# Antibody substitutions against an archaeal IclR-type helix-turn-helix protein

An arginine on one helix of the target, an archaeal HTH iclR-type domain-containing protein, offers an antibody both a positive charge to pair with and a long side chain to lie against. The binder studied here is an antibody Fv. All structures and outcomes are computational predictions, assessed at the interface rather than measured.

Target sequence: MSDTKIFRRMPRKLLEKVAALPDMLKEPFVALYCLESSLNRPVKAAEVAKHIGKARAYTHSLLLQLERLGLVKTSKKGKVKLFSINPERGKKE

Starting design: VH: QVQLQQPGAELVQPGTSVRLSCKASGYISSSGGIHWVKQRPGQGLEWIGEILLLFDVINYNEKFKTKATLTVDKSSSTAYMQLSSLTSEDSAVYYCTRDRPPYLPLQYWGQGTLVTVSA VL: DIQMTQSPASLSASVGETVTITCRASGNIDSHLAWYQQKQGKSPQLLVYNANTLADGVPSRFSGSESGTQYSLKINSLQPEDFGSYYCQHYESIPLTFGSGTKLELK

Here is the predicted structure of the unmutated complex.
């Protein structure tokens, strides 16, 4: 799915926040959005890393930064941390 | 290069509030956060919370959520932490720190403010 | 919350010795662990991040390693300036938590 088509499908409030991100955070966020939509499940850091062609540890650190910014949330399946888009980001203005 | 300036000491009365300052010299990156850390004499380090500058997101350690209030004045590059309802348990050195994205370790440390709550 | 169990609490050693300090995380922190040095009367300084990456300017006699949820800081050939306190810290989730510290003293 092209990056242009993904931006058209994002909620407007989310798109505005993505546009404000540093470029290095945009890439893993967009990848996570695509992967979660395609797979219909939370996503591993390794899957995002493979999608963007970056190291897993580096990608994991970027996803943690996105979580601390409120754009991404985490969950667990066993010992494995999983990532998904945080749907509640815009509710607490 | 980042430098964080904190006043050296504050002597305060029990039951009052104090506002600690942390002035960053130079540029404040939008991709990082400013954190606060408590160290009681002869004891370890406790993370109080952070303010993330990009969207002004504040994350607290739940232990400190009613004790500490974090703010930032971007125009003066100054972060603040207010400590309320002071008791002797609040006597400590309080550090401000900045993380180093994307890895998020606490790279830059102020010299700390010694808060003494006297009876 | 993830807790960091650090040992030993204190350690006596001579200049030239090699020492190891350990921290165990109560859950998976996926290598998101830092080590700090704090000299008497000073603020902490970052030594190692991501378990095994040396921060800028840190001498190569310092090294970090990991095995499962256990993380270690090794100091080869201790120098006089290495004495002080050492703390581990994870940054995998909120709250960020520190180990209880290790005071490294001259024997």
């Amino acid at each position: 799915m092209s990056d242009t088509k993904i931006f058209r499908r994002m909620p407007r409030k989310l798109l505005e926040k993505v546009a404000a991100l540093p470029d290095m955070l945009k890439e893993p966020f967009v990848a996570l959005y695509c992967l979660e939509s395609s797979l219909n499940r939370p996503v591993k850091a390794a899957e995002v890393a493979k999608h963007i062609g970056k190291a897993r540890a580096y990608t994991h650190s970027l996803l943690l930064q996105l979580e601390r910014l409120g754009l991404v949330k985490t969950s667990k399946k066993g010992k494995v941390k999983l990532f998904s888009i945080n749907p509640e980001r815009g509710k607490k203005e | 290069q980042v430098q964080l300036q904190q006043p050296g000491a504050e002597l305060v009365q029990p039951g009052t509030s104090v506002r600690l300052s942390c002035k960053a010299s130079g540029y404040i990156s939008s991709s990082g956060g400013i954190h606060w850390v408590k160290q009681r004499p002869g004891q370890g380090l406790e993370w109080i919370g952070e303010i993330l500058l990009l969207f002004d997101v504040i994350n607290y350690n739940e232990k400190f959520k009613t004790k500490a209030t974090l703010t930032v004045d971007k125009s003066s590059s100054t972060a603040y932490m207010q400590l309320s309802s002071l008791t002797s348990e609040d006597s400590a050195v309080y550090y401000c720190t900045r993380d180093r994205p994307p890895y998020l370790p606490l790279q830059y440390w102020g010299q700390g403010t010694l808060v003494t709550v006297s009876a | 919350d993830i807790q960091m169990t650090q040992s030993p609490a204190s350690l006596s050693a001579s200049v030239g010795e090699t020492v190891t300090i350990t921290c165990r995380a109560s859950g998976n922190i996926d290598s998101h662990l830092a080590w700090y040095q704090q000299k008497q009367g000073k603020s902490p300084q970052l030594l190692v991040y991501n378990a095994n990456t040396l921060a800028d300017g840190v001498p190569s006699r310092f090294s970090g390693s990991e095995s499962g949820t256990q993380y270690s800081l090794k100091i080869n050939s201790l120098q006089p300036e290495d004495f002080g306190s050492y703390y581990c810290q994870h940054y995998e989730s909120i709250p960020l938590t520190f180990g209880s510290g290790t005071k490294l003293e001259l024997k």

Numbering is sequential along each chain. Binder residues are marked heavy or light; unmarked residues belong to the target.

The arginine, Arg68, starts in a salt bridge with heavy Glu50. On one side, CDR-H2 covers a largely nonpolar patch around Leu21 and Leu69. On the other, the light chain meets His60 and Lys81. This design is the first lead.

## Heavy Y103N/L104F, light D30L

With heavy Y103N/L104F and light D30L in place, the binder is predicted to underperform the current lead. In the lead, heavy Tyr103 rests against Tyr58, heavy Leu104 against Leu64, Gln65 and Arg68, and light Asp30 pairs with Arg56. The variant has no reliable pose, so the loss cannot be traced to one position.

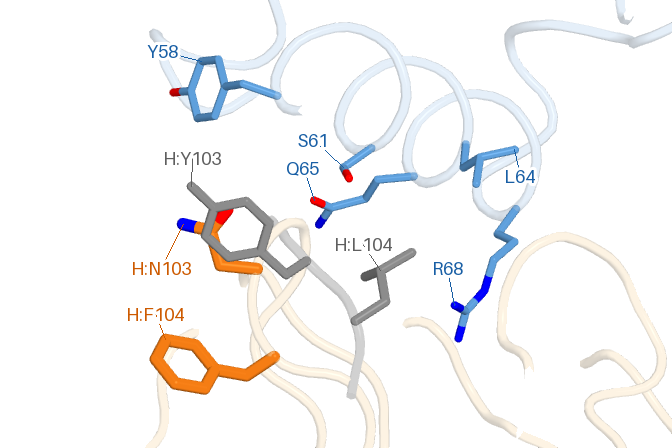
Heavy L104F/Y103N, laid onto the earlier pose, near Tyr58, Leu64, Gln65 and Arg68, with old side chains gray, new ones orange and target residues blue. Dashes in these pictures mark polar contacts in a single prediction; only those that persist from model to model count as bonds in the text.

## Heavy L54Q/F55I, light S93G

If heavy L54Q/F55I and light S93G are made, the binder is expected to bind worse. Heavy Leu54 and Phe55 share the patch at Leu21 and Leu69, whereas light Ser93 only grazes Lys81. The new placement is uncertain, but a polar amide and a smaller side chain plausibly cover that patch less well.

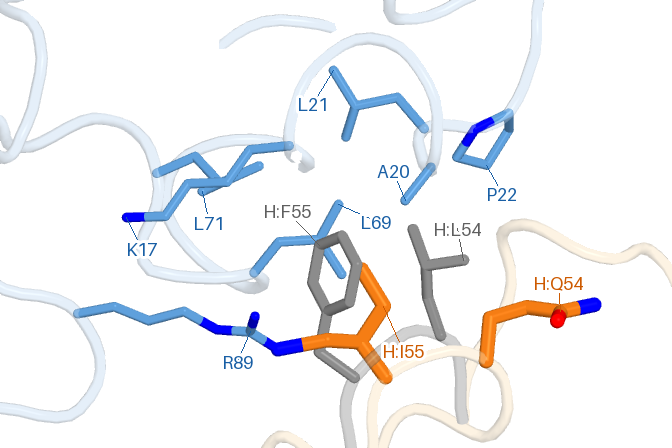
Heavy F55I/L54Q near target Lys17, Leu21, Leu69 and Leu71.

## Heavy F55Y/P101L, light D30Y

With heavy F55Y/P101L and light D30Y, the modelled complex seems more loosely bound, and its arrangement is unresolved. The substitutions add a hydroxyl to the ring beside Leu21 and Leu71, remove a loop-stiffening proline near Gln65, and give up the salt bridge to Arg56. Their effects cannot be separated here.

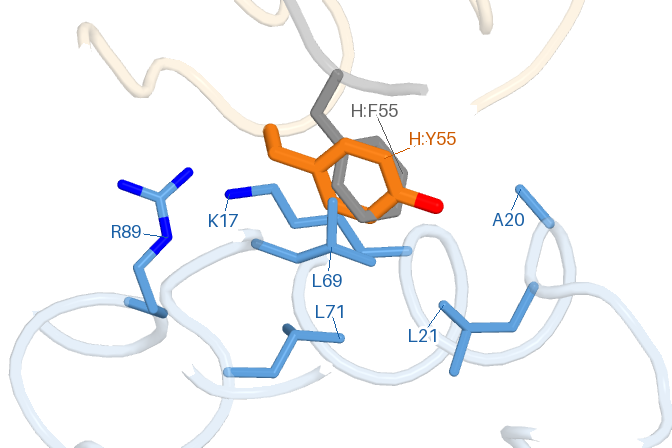
Heavy F55Y near target Lys17, Ala20, Leu21, Leu69 and Leu71.

## Heavy L52I/L54I/P102L

Against the target, the heavy L52I/L54I/P102L form is predicted to perform worse than the current lead. Both original leucines touch Leu69, and heavy Pro102 meets Tyr58 and Leu62. No dependable pose emerges. All three positions stay nonpolar, so shape or loop conformation may matter: isoleucine branches closer to the backbone, and replacing proline frees it.

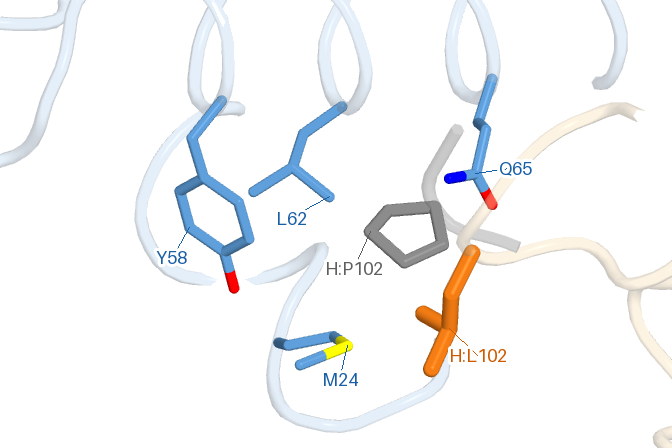
Heavy P102L near target Met24, Tyr58, Leu62 and Gln65.

## Heavy E50R/L54W, light I94A

With heavy E50R/L54W and light I94A in place, the binder appears in the model to underperform the current lead. Heavy Glu50, the partner of Arg68, becomes a like charge. Heavy position 54 grows bulkier beside Leu21, and light Ile94, which brushes Arg68, shrinks. Repulsion is a reasonable suspect, though no trustworthy structure confirms it.

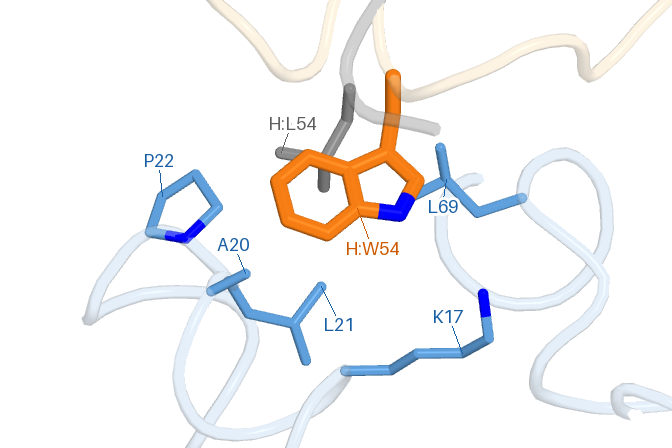
Heavy L54W, laid onto the earlier pose, near target Ala20, Leu21 and Leu69.

## Heavy G32L/D99E/L104M

If heavy G32L/D99E/L104M is made, the binder is expected to bind far better. Heavy Asp99 only skims Arg68, but glutamate, one methylene longer, forms a salt bridge with it. Heavy Met104 keeps the leucine's contacts with Leu64, Gln65 and Arg68, and heavy position 32 has no steady contact before or after. The added bridge is the likeliest explanation, although it is not tested alone. All three substitutions carry forward as the current lead.

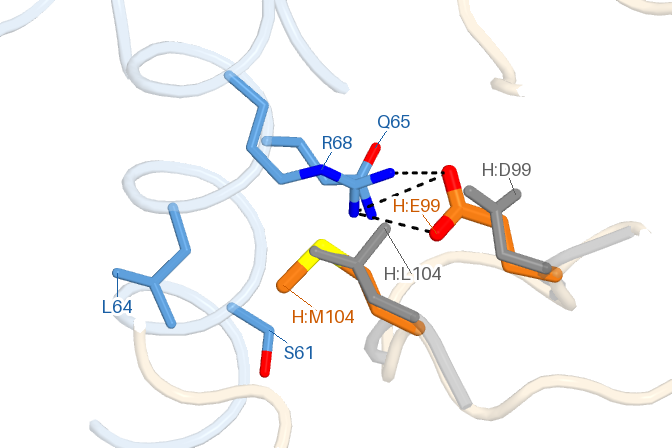
Heavy L104M/D99E near target Ser61, Leu64, Gln65 and Arg68.

## Heavy F55D/Y103G/M104I

With heavy F55D/Y103G/M104I, the predicted complex seems far more loosely bound and has no settled geometry. Aspartate replaces the ring spanning Lys17, Ala20, Leu21, Leu69 and Leu71, and burying a charge among leucines is generally costly. Heavy Tyr103, now only lightly engaged, loses its side chain, while a branched residue replaces flexible heavy Met104 beside Leu64.

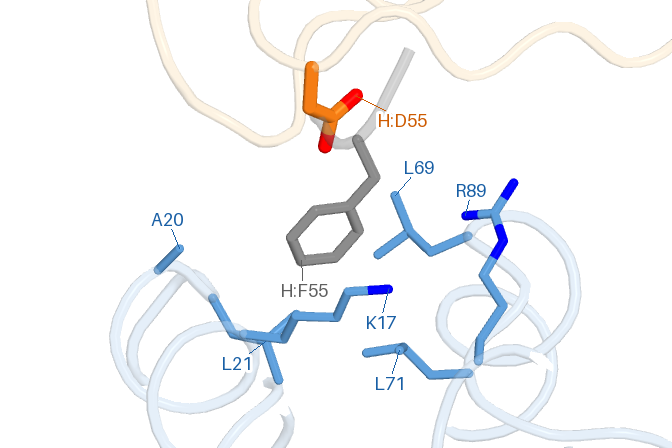
Heavy F55D, laid onto the earlier pose, near target Lys17, Leu21, Leu69 and Leu71.

## Heavy F55T/V57Y, light D30R

Against the target, the heavy F55T/V57Y and light D30R form is computed to perform far worse than the current lead. Threonine offers less nonpolar surface than heavy Phe55, tyrosine needs more room than heavy Val57 beside Leu69, and light Asp30, paired with Arg56, reverses charge. With the pose in doubt, any of these could contribute.

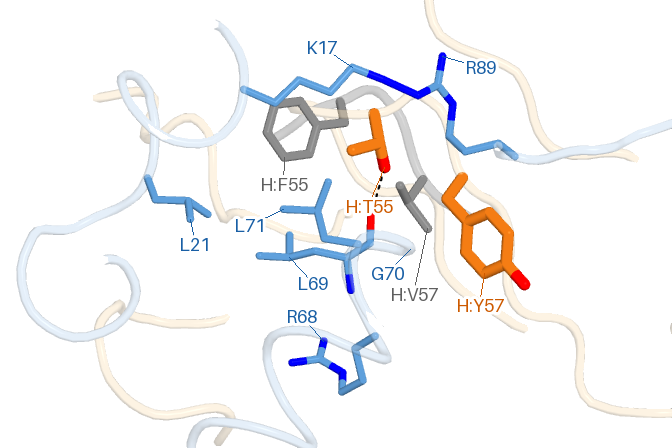
Heavy F55T/V57Y near target Leu21, Leu69, Gly70 and Leu71.

## Heavy L52N, light Y91P/E92V

With heavy L52N and light Y91P/E92V in place, the binder is predicted to fall far short of the current lead, and cannot be placed with confidence. Valine cannot reproduce the side-chain bonds of light Glu92 to His60 and Lys81. Proline may also distort CDR-L3 near Leu64, and asparagine makes heavy position 52 polar beside Arg68 and Leu69.

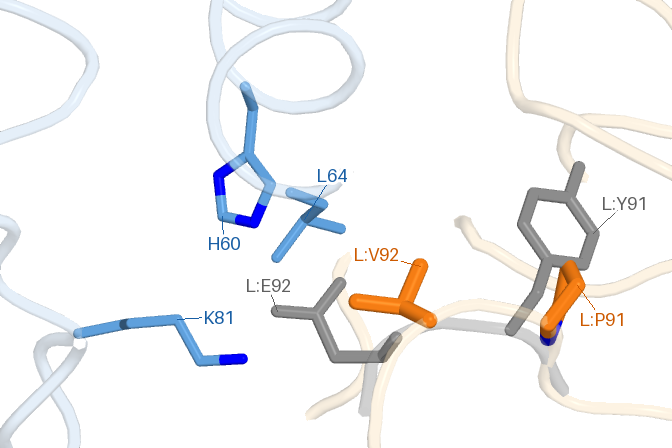
Light E92V/Y91P, laid onto the earlier pose, near target His60, Leu64 and Lys81.

## Heavy S31W/E50W

If heavy S31W/E50W is made, predicted binding is far worse. Large indole rings replace heavy Ser31, which sits against Pro22, and heavy Glu50, which pairs with Arg68. Crowding and the lost charge pair are both plausible causes, but the modelled pose is too uncertain to distinguish them.

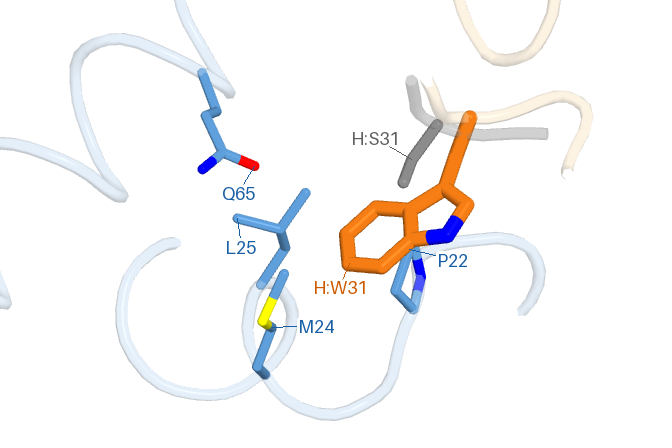
Heavy S31W, laid onto the earlier pose, near target Pro22, Met24 and Leu25.

## Heavy L52A, light D30Y

With heavy L52A and light D30Y, the modelled complex seems more tightly bound. Heavy Leu52 lies against Arg68 and Leu69, whereas alanine just brushes Leu69. Light Tyr30 keeps contact with His60 but gives up the aspartate's hydrogen bond to it and the salt bridge to Arg56. Heavy Pro102 also trades Tyr58 for Met24.

These contacts do not readily explain the gain, though the binder may settle more comfortably. Light D30Y also appeared in a weaker variant, so its companions evidently matter. Both substitutions join the current lead.

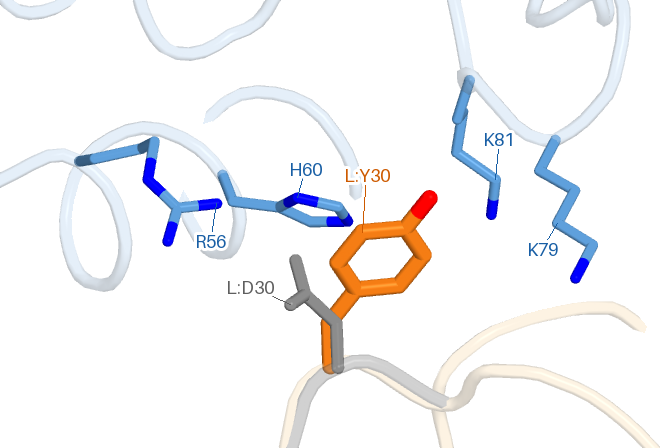
Light D30Y near target Arg56, His60, Lys79 and Lys81.

## Heavy L54N/F55Y, light Y91H

Against the target, the heavy L54N/F55Y and light Y91H form is expected to perform far worse than the current lead. No convincing pose is found. Both heavy substitutions add polar groups near Leu69, which may suit that surface poorly. Light Tyr91 bonds to Arg68 through its backbone, which histidine could in principle still do.

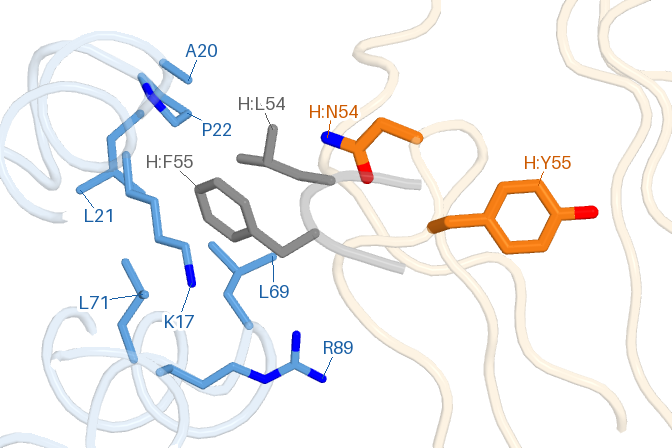
Heavy F55Y/L54N, laid onto the earlier pose, near target Leu21, Leu69 and Leu71.

## Heavy S31D/P102V

With heavy S31D/P102V in place, the binder is predicted to underperform the current lead. Heavy Asp31 stays against Pro22. Heavy Val102 keeps Met24 and adds Tyr58 but lacks the proline's backbone hydrogen bond to Gln65, and heavy Phe55 loses Leu69. New hydrogen bonds from light Tyr30 to the Lys81 backbone and light His32 to Ser61 apparently do not compensate.

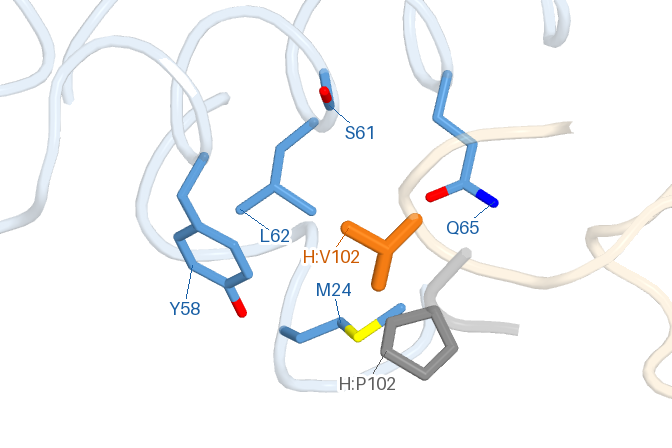
Heavy P102V near target Met24, Tyr58 and Gln65.

## Heavy F55L/N59Y, light I94Y

If heavy F55L/N59Y and light I94Y are made, the binder is expected to bind far worse, with no well-defined pose. Leucine remains nonpolar but lacks the breadth of heavy Phe55. Heavy Asn59 hydrogen-bonds to the Arg68 backbone and light Ile94 lies against that arginine, so two tyrosines here may crowd it.

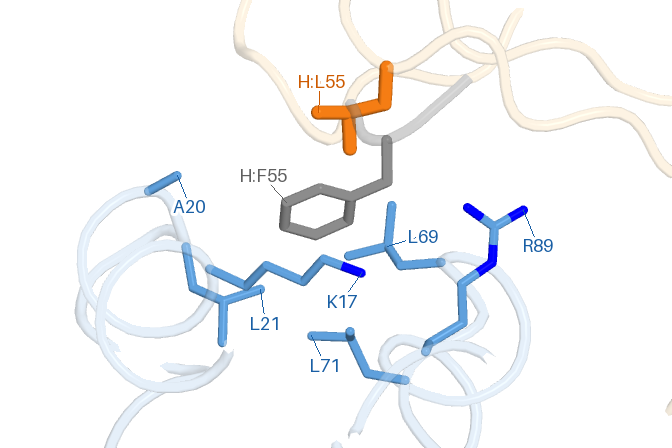
Heavy F55L, laid onto the earlier pose, near target Lys17, Leu21, Leu69 and Leu71.

## Heavy S31M/L54I/P101R

With heavy S31M/L54I/P101R, the computed complex seems far more loosely bound, and the binder shifts position. Heavy position 31 moves from Pro22 to Tyr33, and position 54 from Leu69 to Pro87. Heavy Arg101 bonds to the Ser38 backbone, where proline had no steady contact. Heavy Phe55 loses Leu69, and heavy Met104 loses Leu64 and Gln65. The new contacts seem a poor exchange for the old.

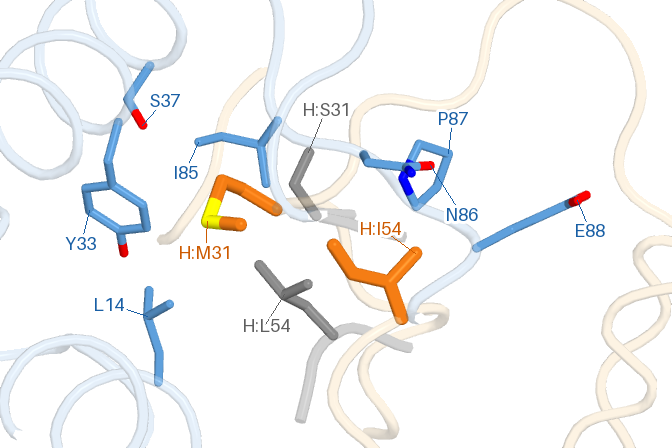
Heavy L54I/S31M, with the old binder laid onto the new pose, near target Tyr33, Ser37 and Pro87.

## Heavy Y103F, light I29V/L96W

Against the target, the heavy Y103F and light I29V/L96W form is predicted to perform better than the current lead. Light Leu96 only grazes Arg68, whereas tryptophan lies against it, and heavy His35 gains a hydrogen bond to it. These contacts may outweigh those lost between Arg68 and light Tyr91 and Ile94, and between heavy Phe55 and Leu69.

Heavy position 103, previously disengaged, now brushes Tyr58 and Ser61, while light position 29 still has no steady contact. Aromatic rings suit arginine, making tryptophan a likely but unproven contributor. All three substitutions are kept.

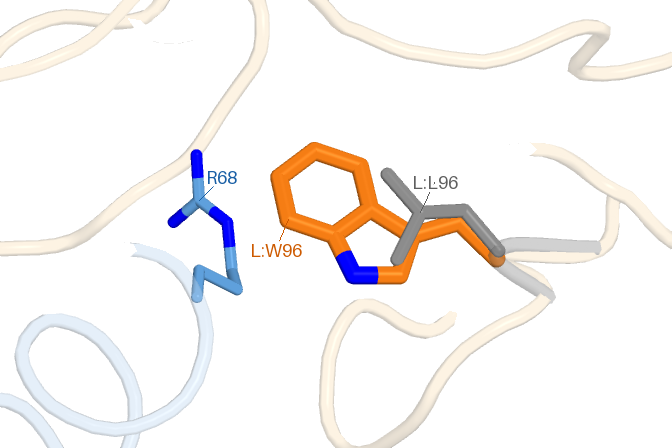
Light L96W beside target Arg68.

## The resulting design

This last variant is the best overall, with a confidently modelled interface and far better predicted binding than the start. It carries heavy G32L/L52A/D99E/Y103F/L104M and light I29V/D30Y/L96W.

Final design: VH: QVQLQQPGAELVQPGTSVRLSCKASGYISSSLGIHWVKQRPGQGLEWIGEIALLFDVINYNEKFKTKATLTVDKSSSTAYMQLSSLTSEDSAVYYCTRERPPFMPLQYWGQGTLVTVSA VL: DIQMTQSPASLSASVGETVTITCRASGNVYSHLAWYQQKQGKSPQLLVYNANTLADGVPSRFSGSESGTQYSLKINSLQPEDFGSYYCQHYESIPWTFGSGTKLELK

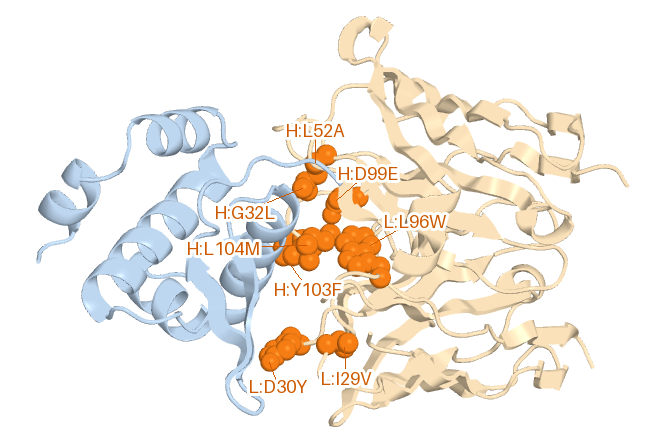
The whole final complex, with the target pale blue, the binder pale orange and side chains that differ from the start as orange spheres.

## What the target wants from a binder

The predictions favor surrounding Arg68 with complementary groups: glutamates at heavy 50 and 99, hydrogen-bonding partners at heavy 35 and 59, and an aromatic ring at light 96.

On the patch formed by Ala20, Leu21, Leu69 and Leu71, they favor nonpolar heavy Leu54, Phe55 and Val57, with alanine sufficient at heavy 52. Every variant that replaces heavy Leu54 or Phe55 fares worse, even conservatively, though always alongside other substitutions.

Elsewhere, the models favor small heavy Ser31 at Pro22, heavy Pro102 at Met24 and Gln65, and flexible heavy Met104 at Leu64 and Gln65. His60 and Lys81 suit aromatic light Tyr30 and acidic light Glu92, with light His32 alongside. Heavy Lys65 adds a salt bridge to Glu93, while the bridge to Arg56 appears dispensable.

Since no substitution is tested alone, the cautions are inferences. The predictions argue against removing or reversing the negative charge around Arg68, putting polar groups on the leucine patch, and replacing the CDR-H3 prolines.